# Design review: a minibinder against PuuR

The target is the HTH-type transcriptional regulator PuuR from Escherichia coli: MSDEGLAPGKRLSEIRQQQGLSQRRAAELSGLTHSAISTIEQDKVSPAISTLQKLLKVYGLSLSEFFSEPEKPDEPQVVINQDDLIEMGSQGVSMKLVHNGNPNRTLAMIFETYQPGTTTGERIKHQGEEIGTVLEGEIVLTINGQDYHLVAGQSYAINTGIPHSFSNTSAGICRIISAHTPTTF

The starting design is an 88-residue minibinder: SALFDRTMSAIDDADIGFDKRVRASDGIPLKEKVLILQRAQQLFRRLNRGLYKLDGTDDGDERRDARAAMRAAARDIAALFVKAFGNQ

The site has three parts. A helical region of PuuR, from Arg16 to Leu29, offers charged side chains and exposed backbone. A sheet and adjoining loop present hydrophobic Met88, Val93, Met95 and Leu97 alongside acidic Glu112 and Glu130. Target loops at Asn102 to Arg105, Thr120 to His126 and Thr183 to Phe185 complete the surface. Binder helix 1 faces the helical region, helix 2 spans the site, and helix 3 meets target Phe185.

All structures and binding effects described here are computed predictions, not measurements. Each variant is built on and compared with the parent, the best design up to that point. All mutations are in the binder.

## S9N+Q42Y+Y52S

In the parent, Ser9 grazes target Arg24 and Gln42 rests on target Pro103. Binder Tyr52 lies against target Gln17 and hydrogen-bonds to target Arg16 and the Leu21 backbone.

Computed against the parent, the variant is negative for binding and is dropped. It has no reliable pose. Losing the tyrosine's ring and hydrogen bonds is a plausible cost, but the three mutations cannot be separated.

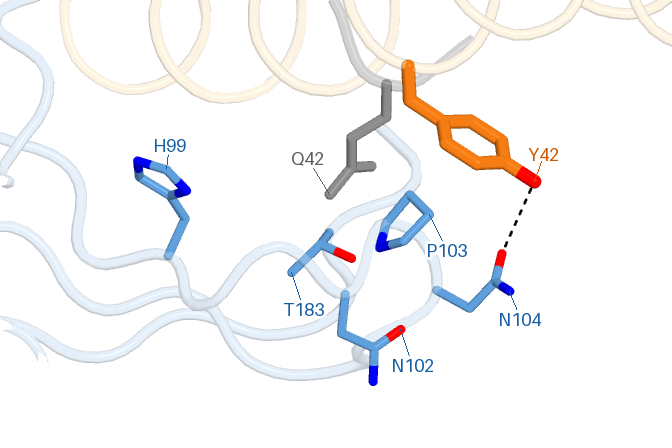
Q42Y near target His99, Pro103 and Asn104, with the old side chain gray, the new one orange and target residues blue. Only one of the repeated predictions is pictured each time, with dashes for its possible hydrogen bonds; the text counts only contacts that most of the models share.

## A14Q+K83Y

Binder Ala14 has no consistent contact, while Lys83 leans on target Phe185.

The predicted verdict is neutral, and the parent stays. Tyr83 keeps the Phe185 contact and adds packing and a hydrogen bond with target His126. Binder Ile16, Ile36 and Arg39 each lose some packing, which may offset the addition.

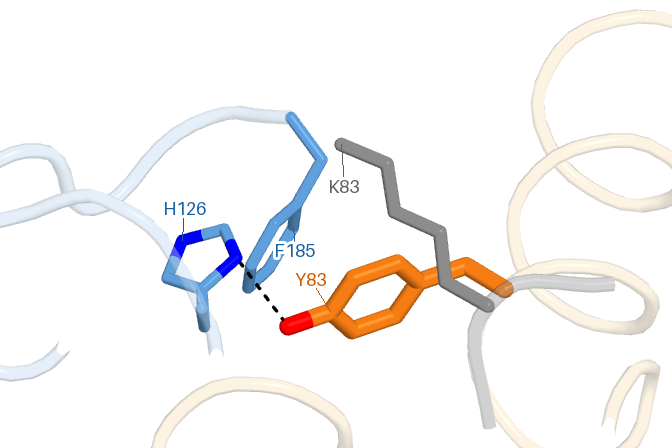
K83Y with target His126 and Phe185.

## G27R+K83Y

Gly27, in a binder loop, brushes target Ile124, and Lys83 again starts against target Phe185.

The predicted affinity exceeds the parent's, and both mutations are carried forward. Tyr83 contacts target His126 and Phe185 and hydrogen-bonds to the Lys125 backbone. Binder Val34 now reaches target Ile110, and Gln42 bonds to the target's Arg105 backbone. Since K83Y gives no gain with A14Q, Arg27 may contribute, though its marginal contact with Ile124 does not explain how.

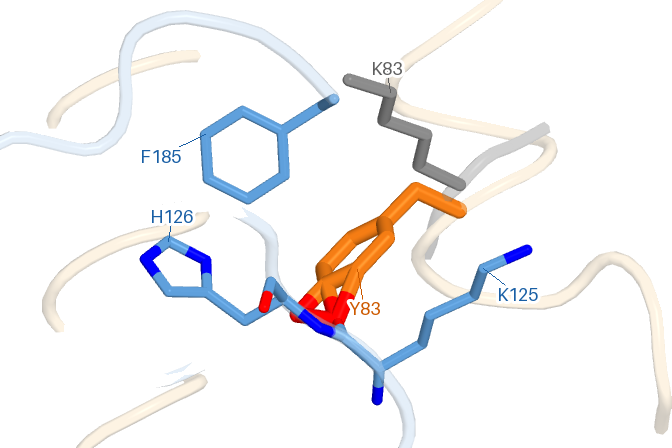
K83Y with target Lys125, His126 and Phe185.

## D15Q+V34W+R49L

Binder Asp15 forms a salt bridge with target Arg25, and Val34 nestles among target Met88, Met95 and Ile110. Binder Arg49 runs along target Gln18 to Gly20 and Pro103, bonding to the Gln18 backbone.

The computed effect is strongly negative for binding, so the parent stands. No dependable pose emerges. Tryptophan may overfill the valine's space, while the other mutations remove charged groups engaged with the target; any of these could be responsible.

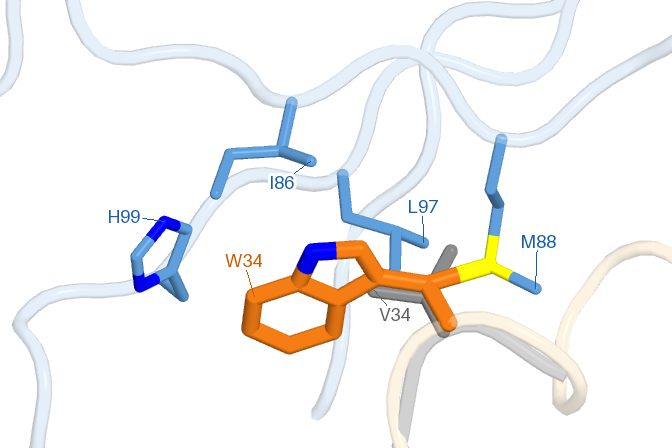
V34W with target Ile86, Met88, Leu97 and His99, with the old binder superimposed on the new pose.

## E32D

Glu32, early in binder helix 2, touches target His126 and forms a salt bridge with target Arg123.

The predicted verdict is a probable loss, and Glu32 stays. Asp32 keeps the salt bridge and bonds to the target's Ile124 backbone. However, binder Lys31 leaves target Phe166 and approaches the like-charged Arg123. That repulsion, or aspartate's weaker preference for helices, could be the cost.

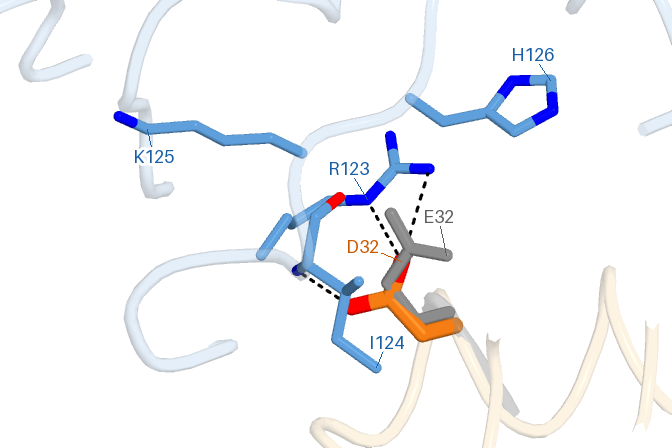
E32D with target Arg123, Ile124, Lys125 and His126.

## Q38D

Binder Gln38 sits against target Leu97 and Ala108.

The modelled affinity conferred by Q38D exceeds that of the parent, and the mutation is kept. Asp38 still touches Leu97 and gains a salt bridge with target Arg105. The charge pair appears to outweigh the loss of binder Gln42's hydrogen bond to that arginine's backbone.

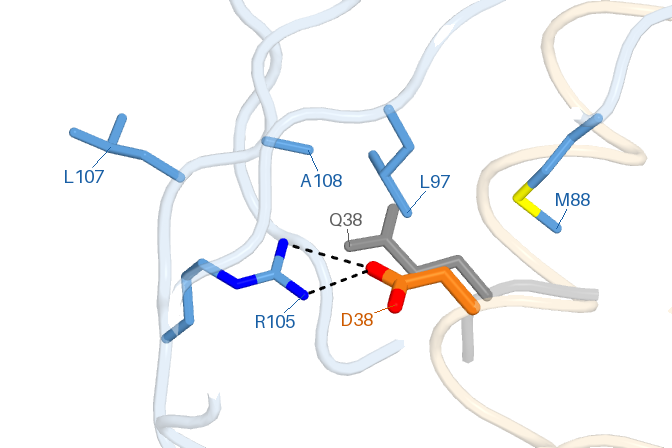
Q38D with target Leu97, Arg105 and Ala108.

## E32G

In this parent, Glu32 only skims target Arg123, Ile124 and Lys125.

Computed against the parent, E32G is strongly negative for binding and is discarded. The binder cannot be placed with confidence. Such light contacts do not explain the loss; more likely, glycine's flexibility unsettles the start of helix 2, where binder Leu30 and Lys31 engage the target.

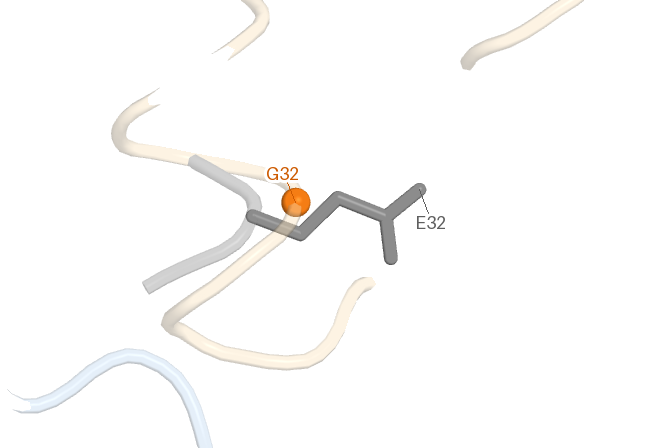
E32G with the old binder superimposed on the new pose and no target residue near enough to draw.

## D19E+D38L+Y52F

Binder Asp19 pairs with target Arg25, and Asp38 with target Arg105. Binder Tyr52 hydrogen-bonds to target Arg16 and the Leu21 backbone.

The predicted verdict is a loss, leaving the parent unchanged. Glu19 keeps its salt bridge but sits near the like-charged target Glu28. Leu38 contacts target Leu97 and Ala108, and Phe52 contacts target Gln17, Gly20 and Leu21. Both surrender polar interactions, which packing probably fails to replace, although no single cause is isolated.

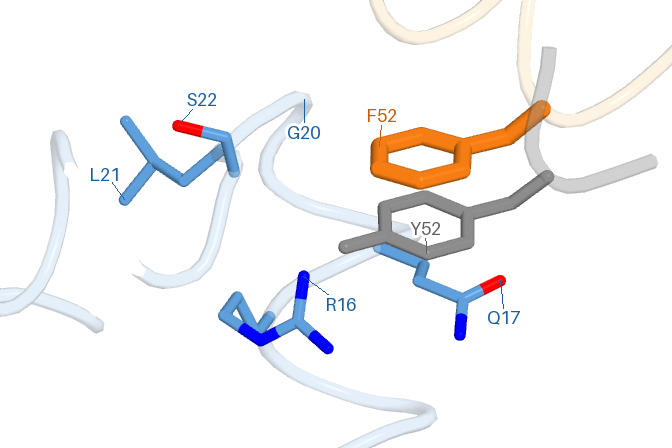
Y52F with target Arg16, Gln17, Gly20 and Leu21.

## D13E+E32Y+R49H

Binder Asp13 forms a salt bridge with target Arg24, Glu32 skims the target's Arg123 loop, and Arg49 touches target Gln18.

The predicted affinity trails the parent's by a wide margin, and nothing is kept. With no trustworthy pose, contacts cannot explain why. A bulky ring at position 32, altered reach at 13 and reduced charge at 49 are all candidates.

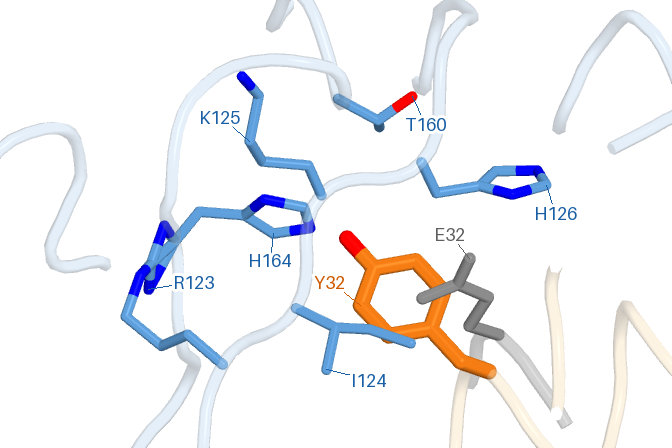
E32Y with target Arg123 to His126, Thr160 and His164.

## A14I+D19E+L37I

Binder Ala14 has no lasting contact, Asp19 pairs with target Arg25, and Leu37 rests on target Met88.

The computed effect is positive for binding, and all three mutations enter the parent. Glu19 and Ile37 keep the same partners, and Ile14 gains none. Binder Tyr52 adds packing with target Gly20 and Leu21, while Val34 loses target Ile110. Subtle changes in fit or helix stability may be at work, but no mutation can be singled out.

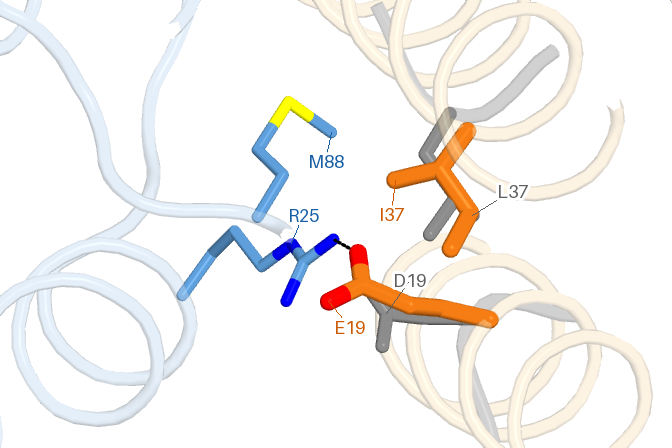
D19E and L37I with target Arg25 and Met88.

## D38Q

Binder Asp38 touches target Leu97 and pairs with target Arg105.

The predicted verdict on this reversion is a loss, so Asp38 stays. Gln38 keeps the Leu97 contact but lacks the salt bridge, and the return of binder Gln42's bond to the Arg105 backbone does not compensate. Aspartate thus beats glutamine in two backgrounds, supporting the charge pair as the reason.

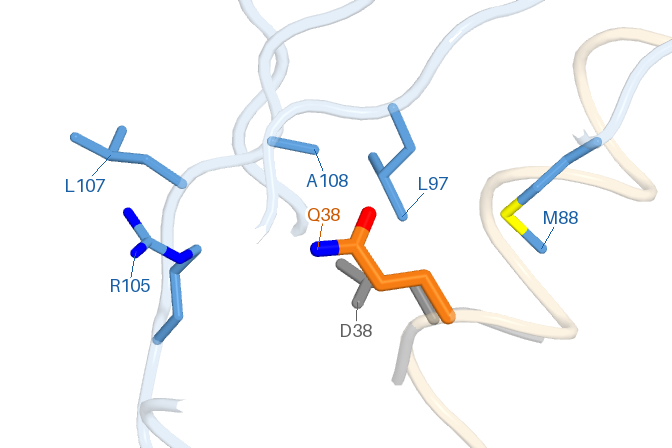
D38Q with target Leu97, Arg105 and Ala108.

## E32Y+R39Y+R49Q

Binder Arg39 lies against target Phe185. Binder Glu32 and Arg49 make only glancing contact with target Arg123 to His126 and Gln17 to Gly20, respectively.

The expected affinity falls far below that of the parent, which is retained. No reliable pose is found. Both E32Y variants fare badly, suggesting that the ring fits poorly, but both also replace Arg49, so the cause remains open.

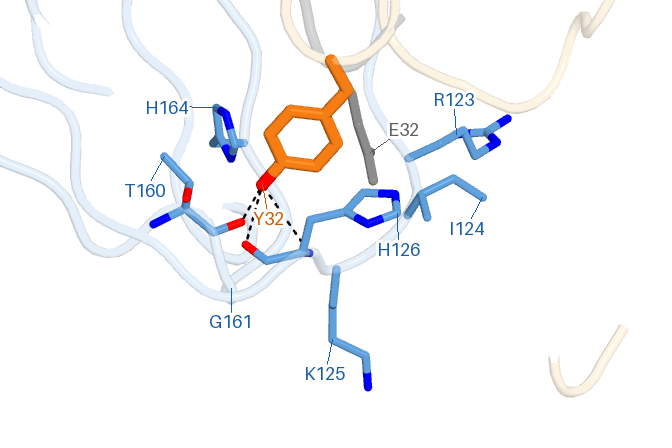
E32Y with target Arg123 to His126, Thr160, Gly161 and His164.

## E32L

Binder Glu32 again starts at the fringe of the target loop from Arg123 to His126.

Computed against the parent, E32L is flat for binding and is not adopted. Leu32 settles against target Ile124, His126 and Phe185, so a negative charge seems dispensable here. Leucine and glutamate both favor helices, which could explain why they fare better than glycine and probably aspartate.

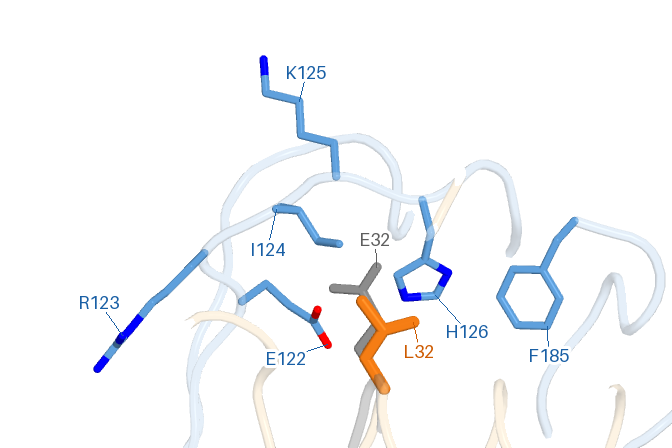
E32L with target Arg123, Ile124, His126 and Phe185.

## G86A

Gly86, near the end of binder helix 3, makes no persistent contact with the target.

The predicted verdict is a slight gain, and G86A is kept. Ala86 makes no persistent contact either, so the benefit may come from steadying the helix that carries binder Leu80 and Tyr83.

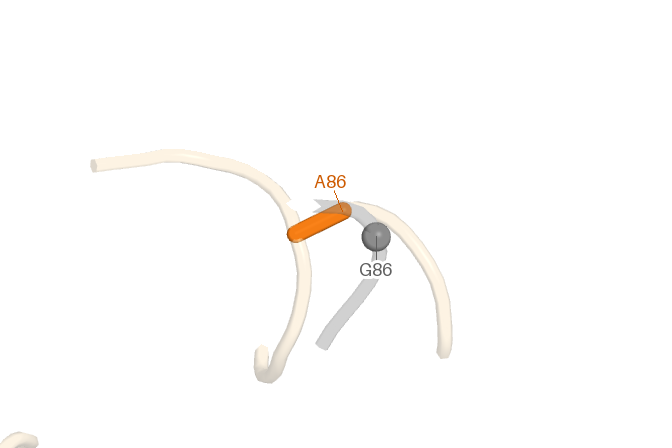
G86A, with no target residue near enough to draw.

## Q42T

Binder Gln42 rests on target Pro103 and hydrogen-bonds to the target's Arg105 backbone.

The predicted affinity roughly equals the parent's, and Gln42 stays. Thr42 keeps the Pro103 contact without the backbone bond, while binder Asp38 gains a hydrogen bond to target His99. The lost bond appears minor or replaceable.

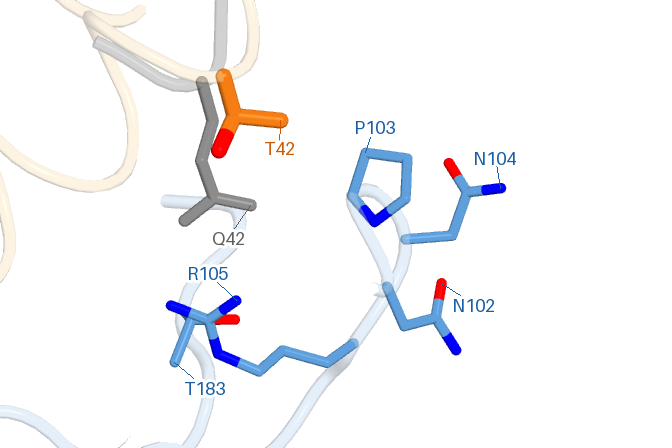
Q42T with target Asn102 to Arg105 and Thr183.

## The final design

The best design carries A14I+D19E+G27R+L37I+Q38D+K83Y+G86A: SALFDRTMSAIDDIDIGFEKRVRASDRIPLKEKVLIIDRAQQLFRRLNRGLYKLDGTDDGDERRDARAAMRAAARDIAALFVYAFANQ

It is predicted to bind far better than the starting design, with moderate confidence in the modelled interface.

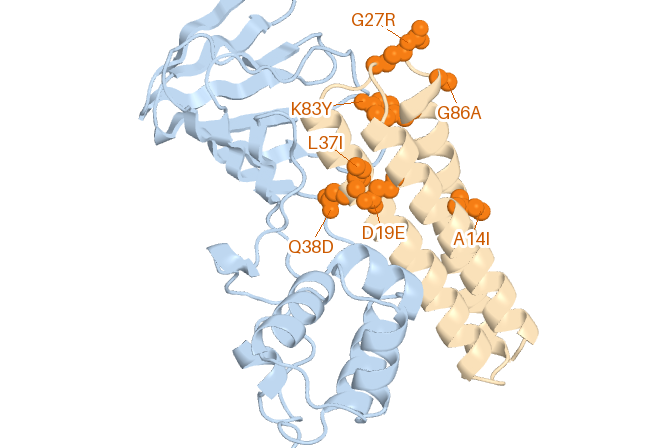
The final complex, with the target pale blue, the binder pale orange and side chains that differ from the start as orange spheres.

## What PuuR wants from a binder

The predictions favor a helix that covers the target's hydrophobic patch and matches the charges around it. Binder Leu30, Val34 and Ile37 supply aliphatic side chains for target Val93, Met95 and Met88, while Lys31 pairs with target Glu112 and Glu130. The best-supported choice is aspartate at binder position 38, opposite target Arg105.

On the target's helical region, the favored model places acids at binder positions 13, 15 and 19 against target Arg24 and Arg25, with hydrogen bonds from binder Asp12, Arg45, Asn48, Arg49 and Tyr52. Binder Arg46 holds the target's Pro103 loop, and binder Arg39, Leu80 and Tyr83 gather around target Phe185. These roles rest on modelled contacts and combined mutations, not on individual tests.

Binder position 32 does best with helix-forming glutamate or leucine, position 42 accepts glutamine or threonine, and position 86 slightly prefers alanine to glycine. The predictions argue against glycine and probably aspartate at 32, and against removing the charge at 38. Aromatic rings at 32 or 34 and replacements of Arg49 or Tyr52 also warrant caution, though they appear only in combinations where the predicted loss could have another cause.